The target is 3-hydroxyacyl-[acyl-carrier-protein] dehydratase from Flavobacteriaceae.

Target sequence: MLTDFYQTERYQLHEGVLNATVKLNPQHDIFKGHFPNNPVMPGVCMLQIFKELSEQGLNKKLFIKECSNVKFMALINPETHSVLDIVIGISETEEGFKIKASATFDTITALKVSALLREQL

Starting antibody Fv, numbered sequentially along each chain: VH: QVQLVQSGAEVKKPGASVKVSCKAFGYTFILYVIHWVRQAPGQGLEWVGWIIPLIDLKRYAQKFQGRVTMTRDTSISTAYMELSRLRSDDTAVYYCARQPPSGEFNFIDYWGQGTMVTVSS VL: DIQMTQSPSSVSASVGDRVTIACQASQSIDDDLNWYQQRPGKAPQLLIYKASSLHSGVPSRFSGSGSGTDFTLTINSLQPEDFATYYCQQNDDTRPTFGGGTKLEIK

Backbone model:
Amino acid sequence: MLTDFYQTERYQLHEGVLNATVKLNPQHDIFKGHFPNNPVMPGVCMLQIFKELSEQGLNKKLFIKECSNVKFMALINPETHSVLDIVIGISETEEGFKIKASATFDTITALKVSALLREQL
Amino acid sequence: QVQLVQSGAEVKKPGASVKVSCKAFGYTFILYVIHWVRQAPGQGLEWVGWIIPLIDLKRYAQKFQGRVTMTRDTSISTAYMELSRLRSDDTAVYYCARQPPSGEFNFIDYWGQGTMVTVSS
Amino acid sequence: DIQMTQSPSSVSASVGDRVTIACQASQSIDDDLNWYQQRPGKAPQLLIYKASSLHSGVPSRFSGSGSGTDFTLTINSLQPEDFATYYCQQNDDTRPTFGGGTKLEIK
Repeated sequence: MLTDFYQTERYQLHEGVLNATVKLNPQHDIFKGHFPNNPVMPGVCMLQIFKELSEQGLNKKLFIKECSNVKFMALINPETHSVLDIVIGISETEEGFKIKASATFDTITALKVSALLREQL
Repeated sequence: QVQLVQSGAEVKKPGASVKVSCKAFGYTFILYVIHWVRQAPGQGLEWVGWIIPLIDLKRYAQKFQGRVTMTRDTSISTAYMELSRLRSDDTAVYYCARQPPSGEFNFIDYWGQGTMVTVSS
Repeated sequence: DIQMTQSPSSVSASVGDRVTIACQASQSIDDDLNWYQQRPGKAPQLLIYKASSLHSGVPSRFSGSGSGTDFTLTINSLQPEDFATYYCQQNDDTRPTFGGGTKLEIK
């Protein structure tokens, strides 16, 4: 869904903890509309990135069933902070994959989320 | 420039279903939350649910759980609300409305014109 | 769910009057409260967000205050176009809820 929006520069999944570094494309059309002359990373795009990274690590196609504890703590301007460090804790349960995810730039945590992902059939 | 245009008024019998459409113009549809809010004649506003078009994530008010389905078609920038097993007390104007996607998620900034749904025998 | 209680349910006032409208949340919502204006026959419009911030294009005669559970909307020097129904709304990240509304009528 997010074509050419970001690229993964570092990726590791170890014992249920996913660590990744992603670089946003500040020239992407999404940032022209969000917002003109003041680009801000949309929170929903972050959720999509968390899902896509989890899909890669689990080698499964997933969908977001539920989201909770969504905390936006700082705005991300892709022109000044295009590199994000992402940590996703993944737990398998009977209901699917529970994740706790965060995105950080420099030492500032910008977003935290808890979600339930399920395999797409 | 931002506009939400809803489908026309509907008259339904009890037990039927209704599907209301909401076409978005003038902004990047997939990034913004779409709320559905209804208003019975002479009554206040009642939240029905929301959908995040990009990730197809939904939340419904408890009262409507099991009777409402919210969907979208991103290729035509259109959101839908379907309400089943209609009763006379479902008679209301149904609004779609959008909410910004960033860390300032917590307000609705644009509303559709409303769709009157009348349920009578 | 968080219940929002508005008072009064209606108020009669004259052009030029000052009106206050109250809204109470059943639990603390910090400053996550919005106000909407609905003119007769029209869709609602955003007036104030984050308890006290005016939306673009809203006249300065409108103001909002409060935090926690108690909030007020104040309209100074009422104009003819201000006779409408006003709704408060909390919108946390789960289930937003609206107050019952306050109808502002011409005296």

All structures and effects on binding are computed rather than measured, and are best read as plausible estimates.

## Variant 1: VH L31D and L54T

With VH L31D and L54T together, the antibody is predicted to bind far worse than the starting sequence. Originally, VH L31 lies against target I30, H34 and P42, and VH L54 against target L2, V44 and C45. The variant cannot be placed reliably on the target, so its contacts are unknown. A charged aspartate and a small, polar threonine probably suit this largely nonpolar surface poorly, although their effects cannot be separated.

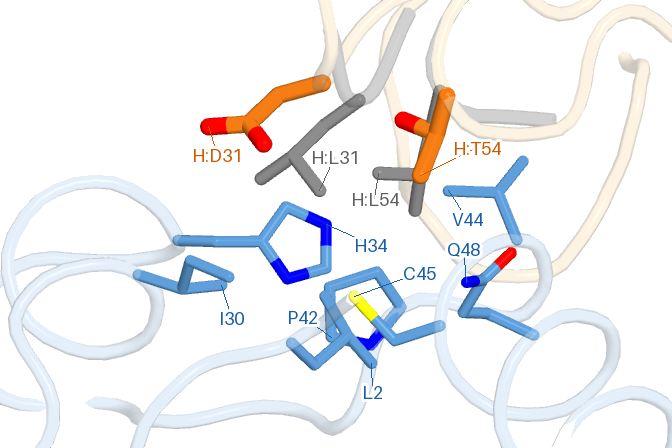
VH L31D and L54T, with old side chains in gray, new ones in orange, and target L2, I30, H34, P42, V44 and C45 in blue. In every panel, a dashed line is a polar contact in that particular model; a bond that most other predictions lack is treated as absent in the text.

## Variant 2: VH L54V and F105L

The combination of VH L54V and F105L is strongly disfavored by the calculation. In the parent sequence, VH L54 touches target L2, V44 and C45, whereas VH F105 has no consistent target contact. No dependable complex emerges for the variant. Valine may be too short to replace leucine here, but the change at VH 105 could also disturb CDR-H3.

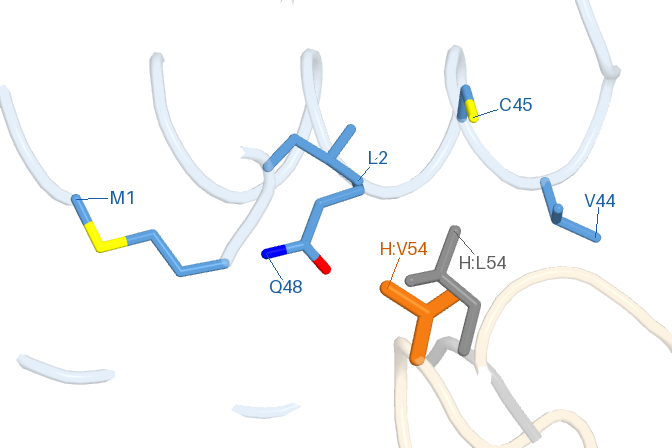
VH L54V beside target M1, L2, V44, C45 and Q48.

## Variant 3: VH L31N

VH L31N alone is predicted to impair binding severely. The leucine that meets target I30, H34 and P42 gives way to a polar amide of similar size, and the binding mode becomes uncertain. Since asparagine is neutral, losing nonpolar surface at this CDR-H1 position appears costly even without an added charge.

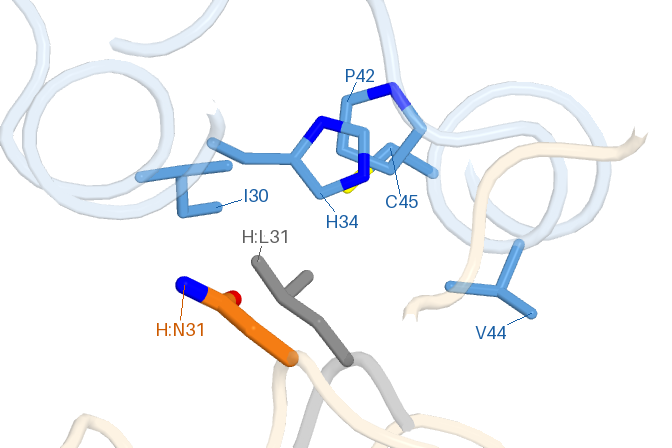
VH L31N near target I30, H34 and P42.

## Variant 4: VH I55E

Predicted affinity decreases with VH I55E. The isoleucine, in CDR-H2, rests against target L47, Q48 and I64, while the glutamate variant has no well-defined placement. A likely reason is the cost of stripping water from a carboxylate beside two aliphatic side chains.

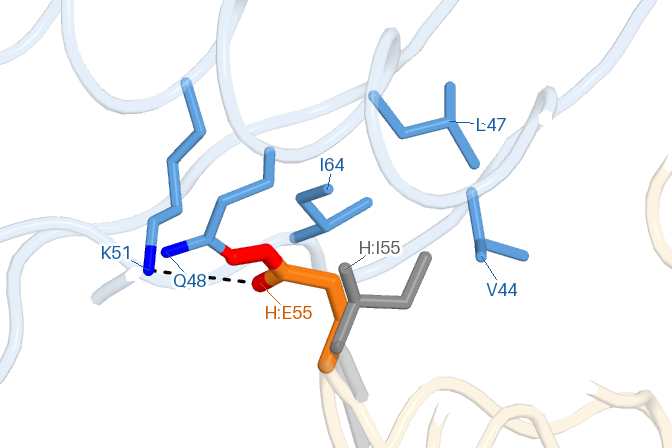
VH I55E with target V44, L47, Q48, K51 and I64.

## Variant 5: VH P101F

VH P101F is predicted to improve binding greatly, and this variant becomes the parent sequence. The CDR-H3 proline contacts only target H34. Phenylalanine instead lies against target G43, V44, L47, V70 and F72, and its backbone hydrogen bonds to that of G43. Elsewhere, VH F105 gains contact with target F35, while VH L54 loses target L2 and VH I55 loses target I64.

The ring plausibly fills a hydrophobic recess beyond proline's reach. Replacing proline also frees the backbone and supplies an amide NH, either of which may permit the hydrogen bond.

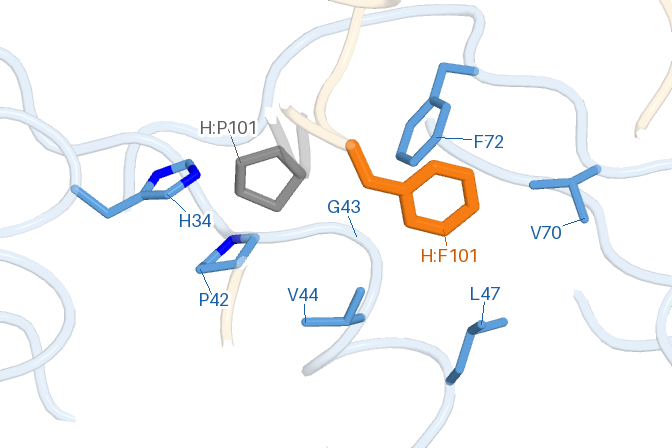
VH P101F among target H34, G43, V44, L47, V70 and F72.

## Variant 6: VH L57Q

The variant carrying VH L57Q is far inferior to the new parent sequence by the score. Leucine lies along a target strand at I64, E66 and C67; with glutamine, the complex is no longer modelled with confidence. Although target E66 is charged, the surface that matters here seems to be nonpolar and poorly matched by an amide.

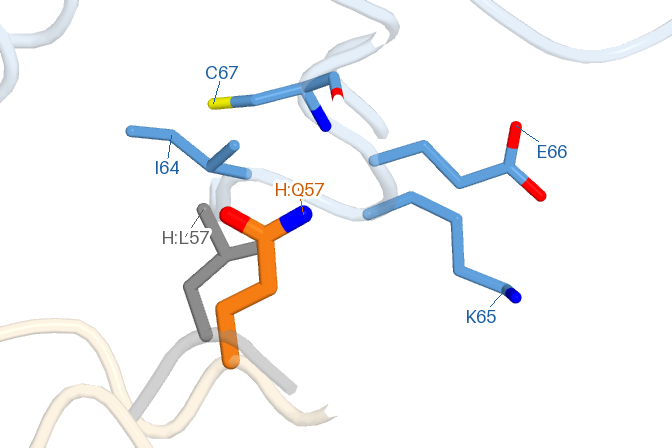
VH L57Q alongside target I64, K65, E66 and C67.

## Variant 7: VH I55Y and L57E

When VH I55Y accompanies VH L57E, predicted affinity decreases sharply. In the parent sequence, VH I55 meets target L47 and Q48, and VH L57 meets target I64, E66 and C67. The variant yields no trustworthy arrangement to compare. Glutamate could be repelled by target E66 and tyrosine could be too bulky, but neither change is tested alone.

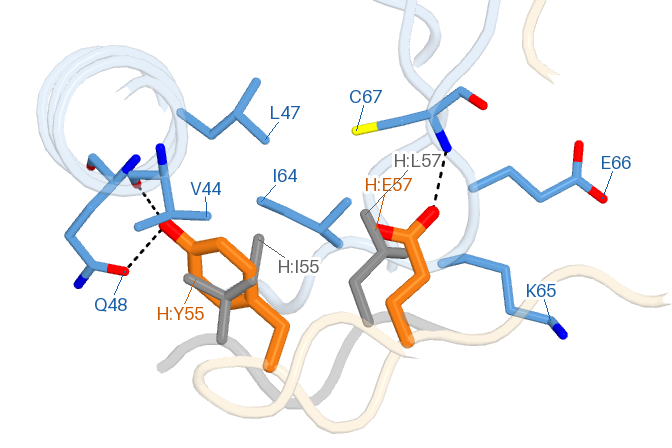
VH I55Y and L57E with target L47, Q48, I64, E66 and C67.

## Variant 8: VH I55L

VH I55L is favored by the calculation and is carried forward in the parent sequence. Leucine keeps the contacts with target L47 and Q48 and also reaches I64. The two side chains are isomers, so the advantage probably comes from shape: moving the branch away from the backbone may ease the fit against the target helix. The added contact need not itself be the cause.

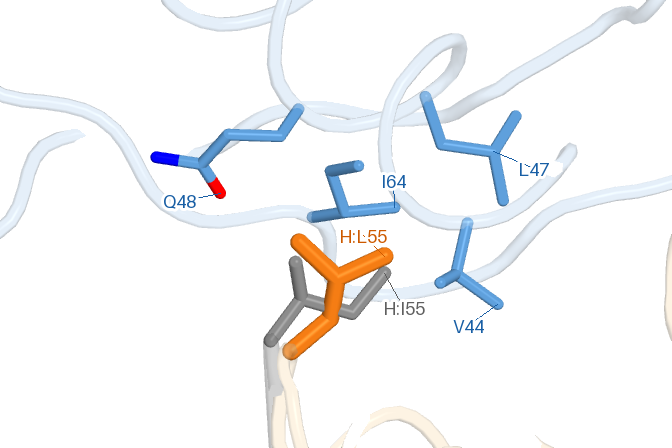
VH I55L next to target V44, L47, Q48 and I64.

## Variant 9: VH F101W

VH F101W leaves predicted affinity about the same, and the parent sequence keeps phenylalanine. Tryptophan preserves the backbone hydrogen bond to target G43 and the contacts with V44, L47, V70 and F72, though it no longer nestles against G43. The site appears to accept a larger aromatic ring without rewarding it.

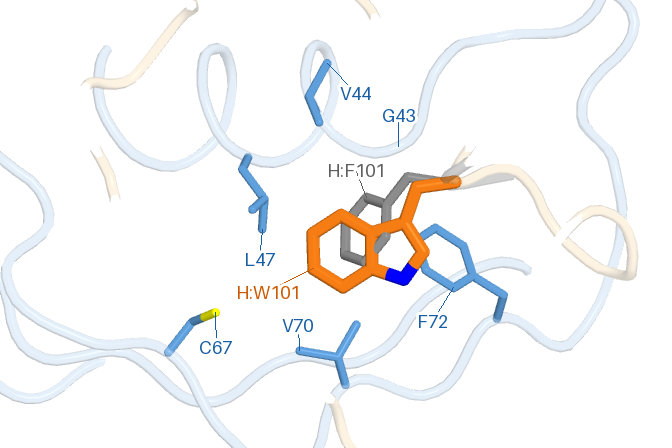
VH F101W among target G43, V44, L47, C67, V70 and F72.

## Variant 10: VH Y32F and P100V

With VH Y32F and P100V, the antibody is predicted to bind better, and both changes enter the parent sequence. VH F32 touches target H34 and F35, as the tyrosine does. VH V100 reaches target F35, whereas the proline has no lasting contact. In addition, VH E104 gains target L75 and VH F105 loses target F35. Removing a hydroxyl and introducing valine may give F35 a better nonpolar environment, but the credit belongs to the pair.

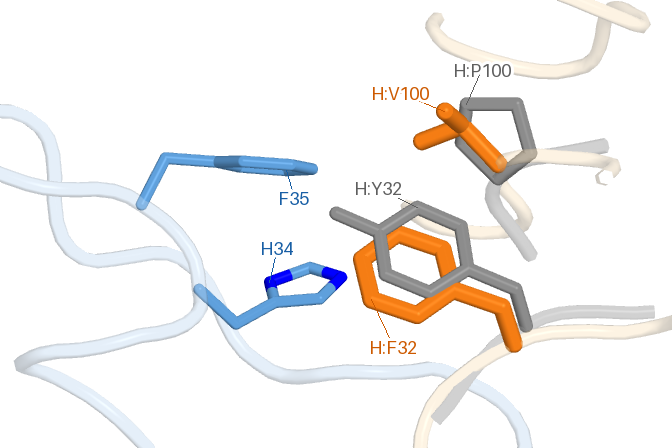
VH Y32F and P100V beside target H34 and F35.

## Variant 11: VH G103L and VL D92Y

Together, VH G103L and VL D92Y are predicted to impair binding. The glycine only grazes target F72, A74 and L75, while leucine lies against all three and M73. VH F101 also gains target V44. However, VL D92 forms a salt bridge with target K71, and the tyrosine replacing it finds no steady partner. VH S102 loses its hydrogen bond to the target M41 backbone, and VH F105 loses target L75. The polar losses may outweigh the added nonpolar contact, though either change could be responsible.

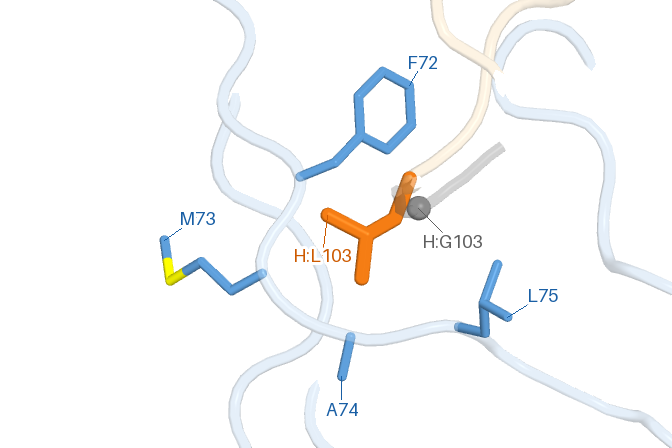
VH G103L near target F72, M73, A74 and L75.

## Variant 12: VH F101W

Made in the parent sequence that now carries VH F32 and V100, VH F101W is neither favored nor disfavored by the calculation and is not retained. Here phenylalanine contacts target G43, V70 and F72. Tryptophan adds V44 and L47 and keeps the backbone hydrogen bond to G43. The contacts do not explain why this wider reach brings no advantage.

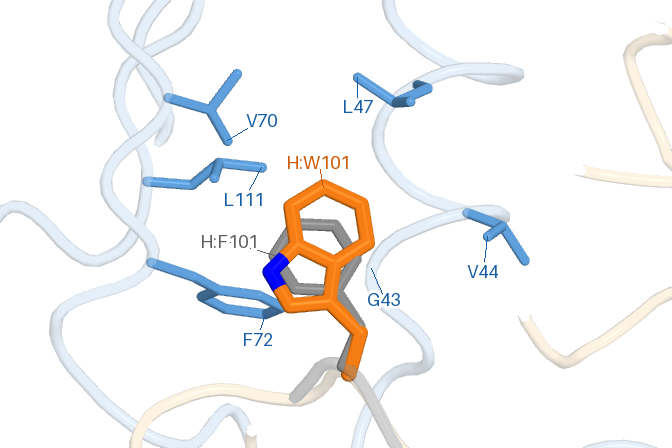
VH F101W with target G43, V44, L47, V70, F72 and L111.

## Variant 13: VH L31W

The VH L31W variant is predicted to bind about as well as the parent sequence, which stays unchanged. Leucine touches target I30 and H34, whereas tryptophan touches L2, I30 and C45. VH L54 loses target C45, and VL D92 gains a hydrogen bond to target K71 involving the backbone. Set beside VH L31N, this suggests that hydrophobic character matters more here than exact shape.

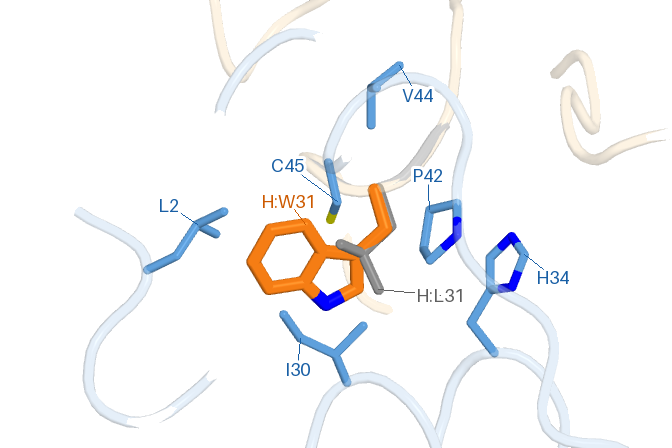
VH L31W beside target L2, I30, H34 and C45.

## Variant 14: VH S102W

VH S102W is inferior to the parent sequence by the score. Serine hydrogen bonds to the backbone of target M41; tryptophan trades that bond for contacts with target H34, F35, V40 and L75. Meanwhile, VH V100 loses target F35 and VH E104 loses target L75. The bulky ring seems to take over surface that its neighbors already cover, while sacrificing a polar anchor.

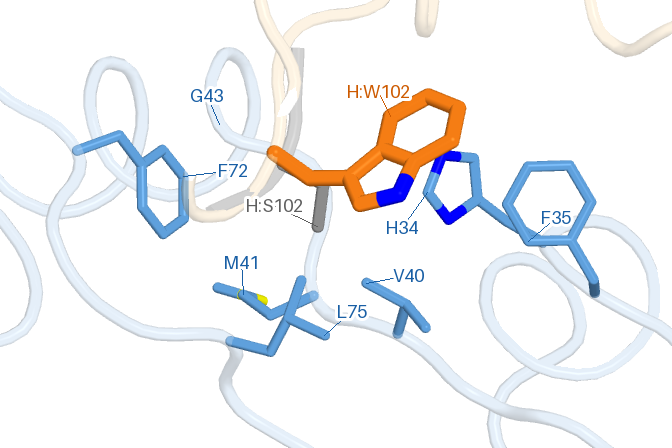
VH S102W among target H34, F35, V40, M41 and L75.

## Variant 15: VL T94N

Predicted affinity is essentially unchanged by VL T94N, which is not carried forward. The CDR-L3 threonine makes only glancing contact with target C67, S68 and V70. Asparagine hydrogen bonds to the V70 backbone, and VL D92 gains a backbone-mediated hydrogen bond with target K71. These bonds may do little more than replace ones made with water.

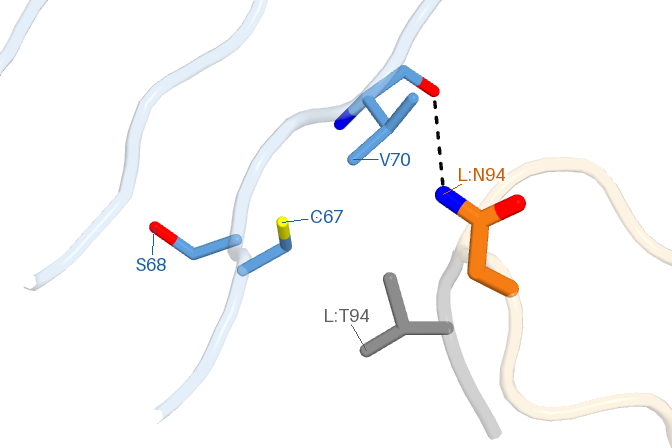
VL T94N near target C67, S68 and V70.

## Variant 16: VH L55M

VH L55M is roughly equivalent by the score, so the parent sequence keeps leucine. Methionine retains the contacts with target L47 and Q48 but not I64, which suggests that the I64 contact is dispensable. Like leucine, it is nonpolar and lacks isoleucine's branch next to the backbone.

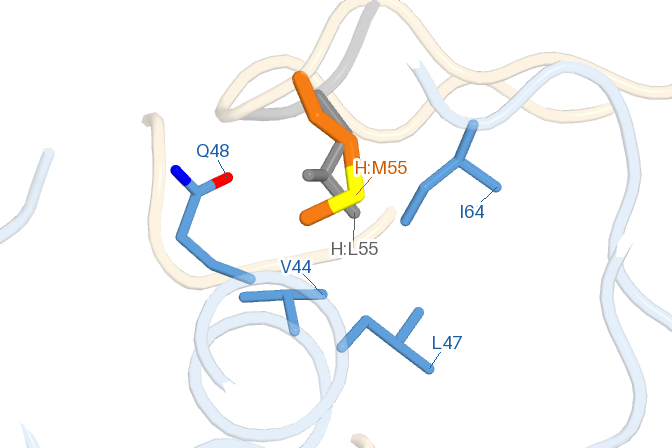
VH L55M next to target V44, L47, Q48 and I64.

## The preferred sequence and its interface

The best design combines VH Y32F, I55L, P100V and P101F with an unchanged VL, and is predicted to bind far better than the starting sequence.

Final sequence: VH: QVQLVQSGAEVKKPGASVKVSCKAFGYTFILFVIHWVRQAPGQGLEWVGWIIPLLDLKRYAQKFQGRVTMTRDTSISTAYMELSRLRSDDTAVYYCARQVFSGEFNFIDYWGQGTMVTVSS VL: DIQMTQSPSSVSASVGDRVTIACQASQSIDDDLNWYQQRPGKAPQLLIYKASSLHSGVPSRFSGSGSGTDFTLTINSLQPEDFATYYCQQNDDTRPTFGGGTKLEIK

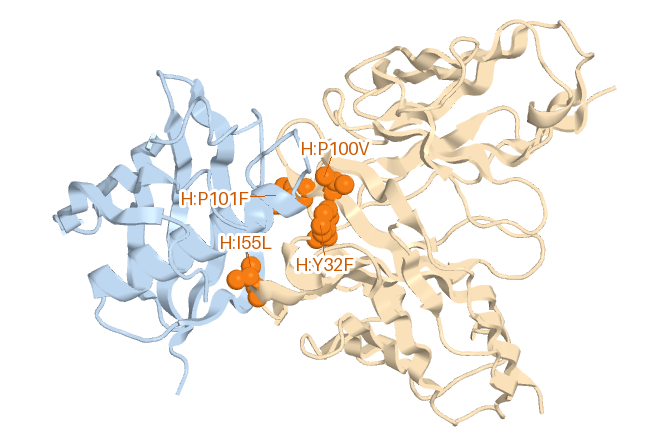
The final complex, with the target in pale blue, the antibody in pale orange, and side chains that differ from the start as orange spheres.

The predictions favor a mostly hydrophobic VH surface built around an aromatic residue at VH 101. Phenylalanine and tryptophan serve about equally there, contacting target V70 and F72 and bonding to G43 through the backbone. VH 31 is best kept hydrophobic beside target I30, with leucine or tryptophan. Leucine or methionine suits VH 55 at target L47 and Q48, and leucine suits VH 57 along the strand from target I64 to C67. VH F32 and V100 are favored as a pair around target F35. VH I52 and L54 cover target V44, although the former is never varied and the latter only alongside other changes.

The modelled polar contacts also appear worth preserving: the small VH S102 bonds to the target M41 backbone, and VL D30, D32 and D92 form salt bridges with target K71. The predictions disfavor the amide or acidic replacements tried at VH 31, 55 and 57, a bulky ring at VH 102, and leucine at VH 103 combined with tyrosine at VL 92. Once the hydrophobic sites are occupied, the larger side chains tested bring no further predicted affinity.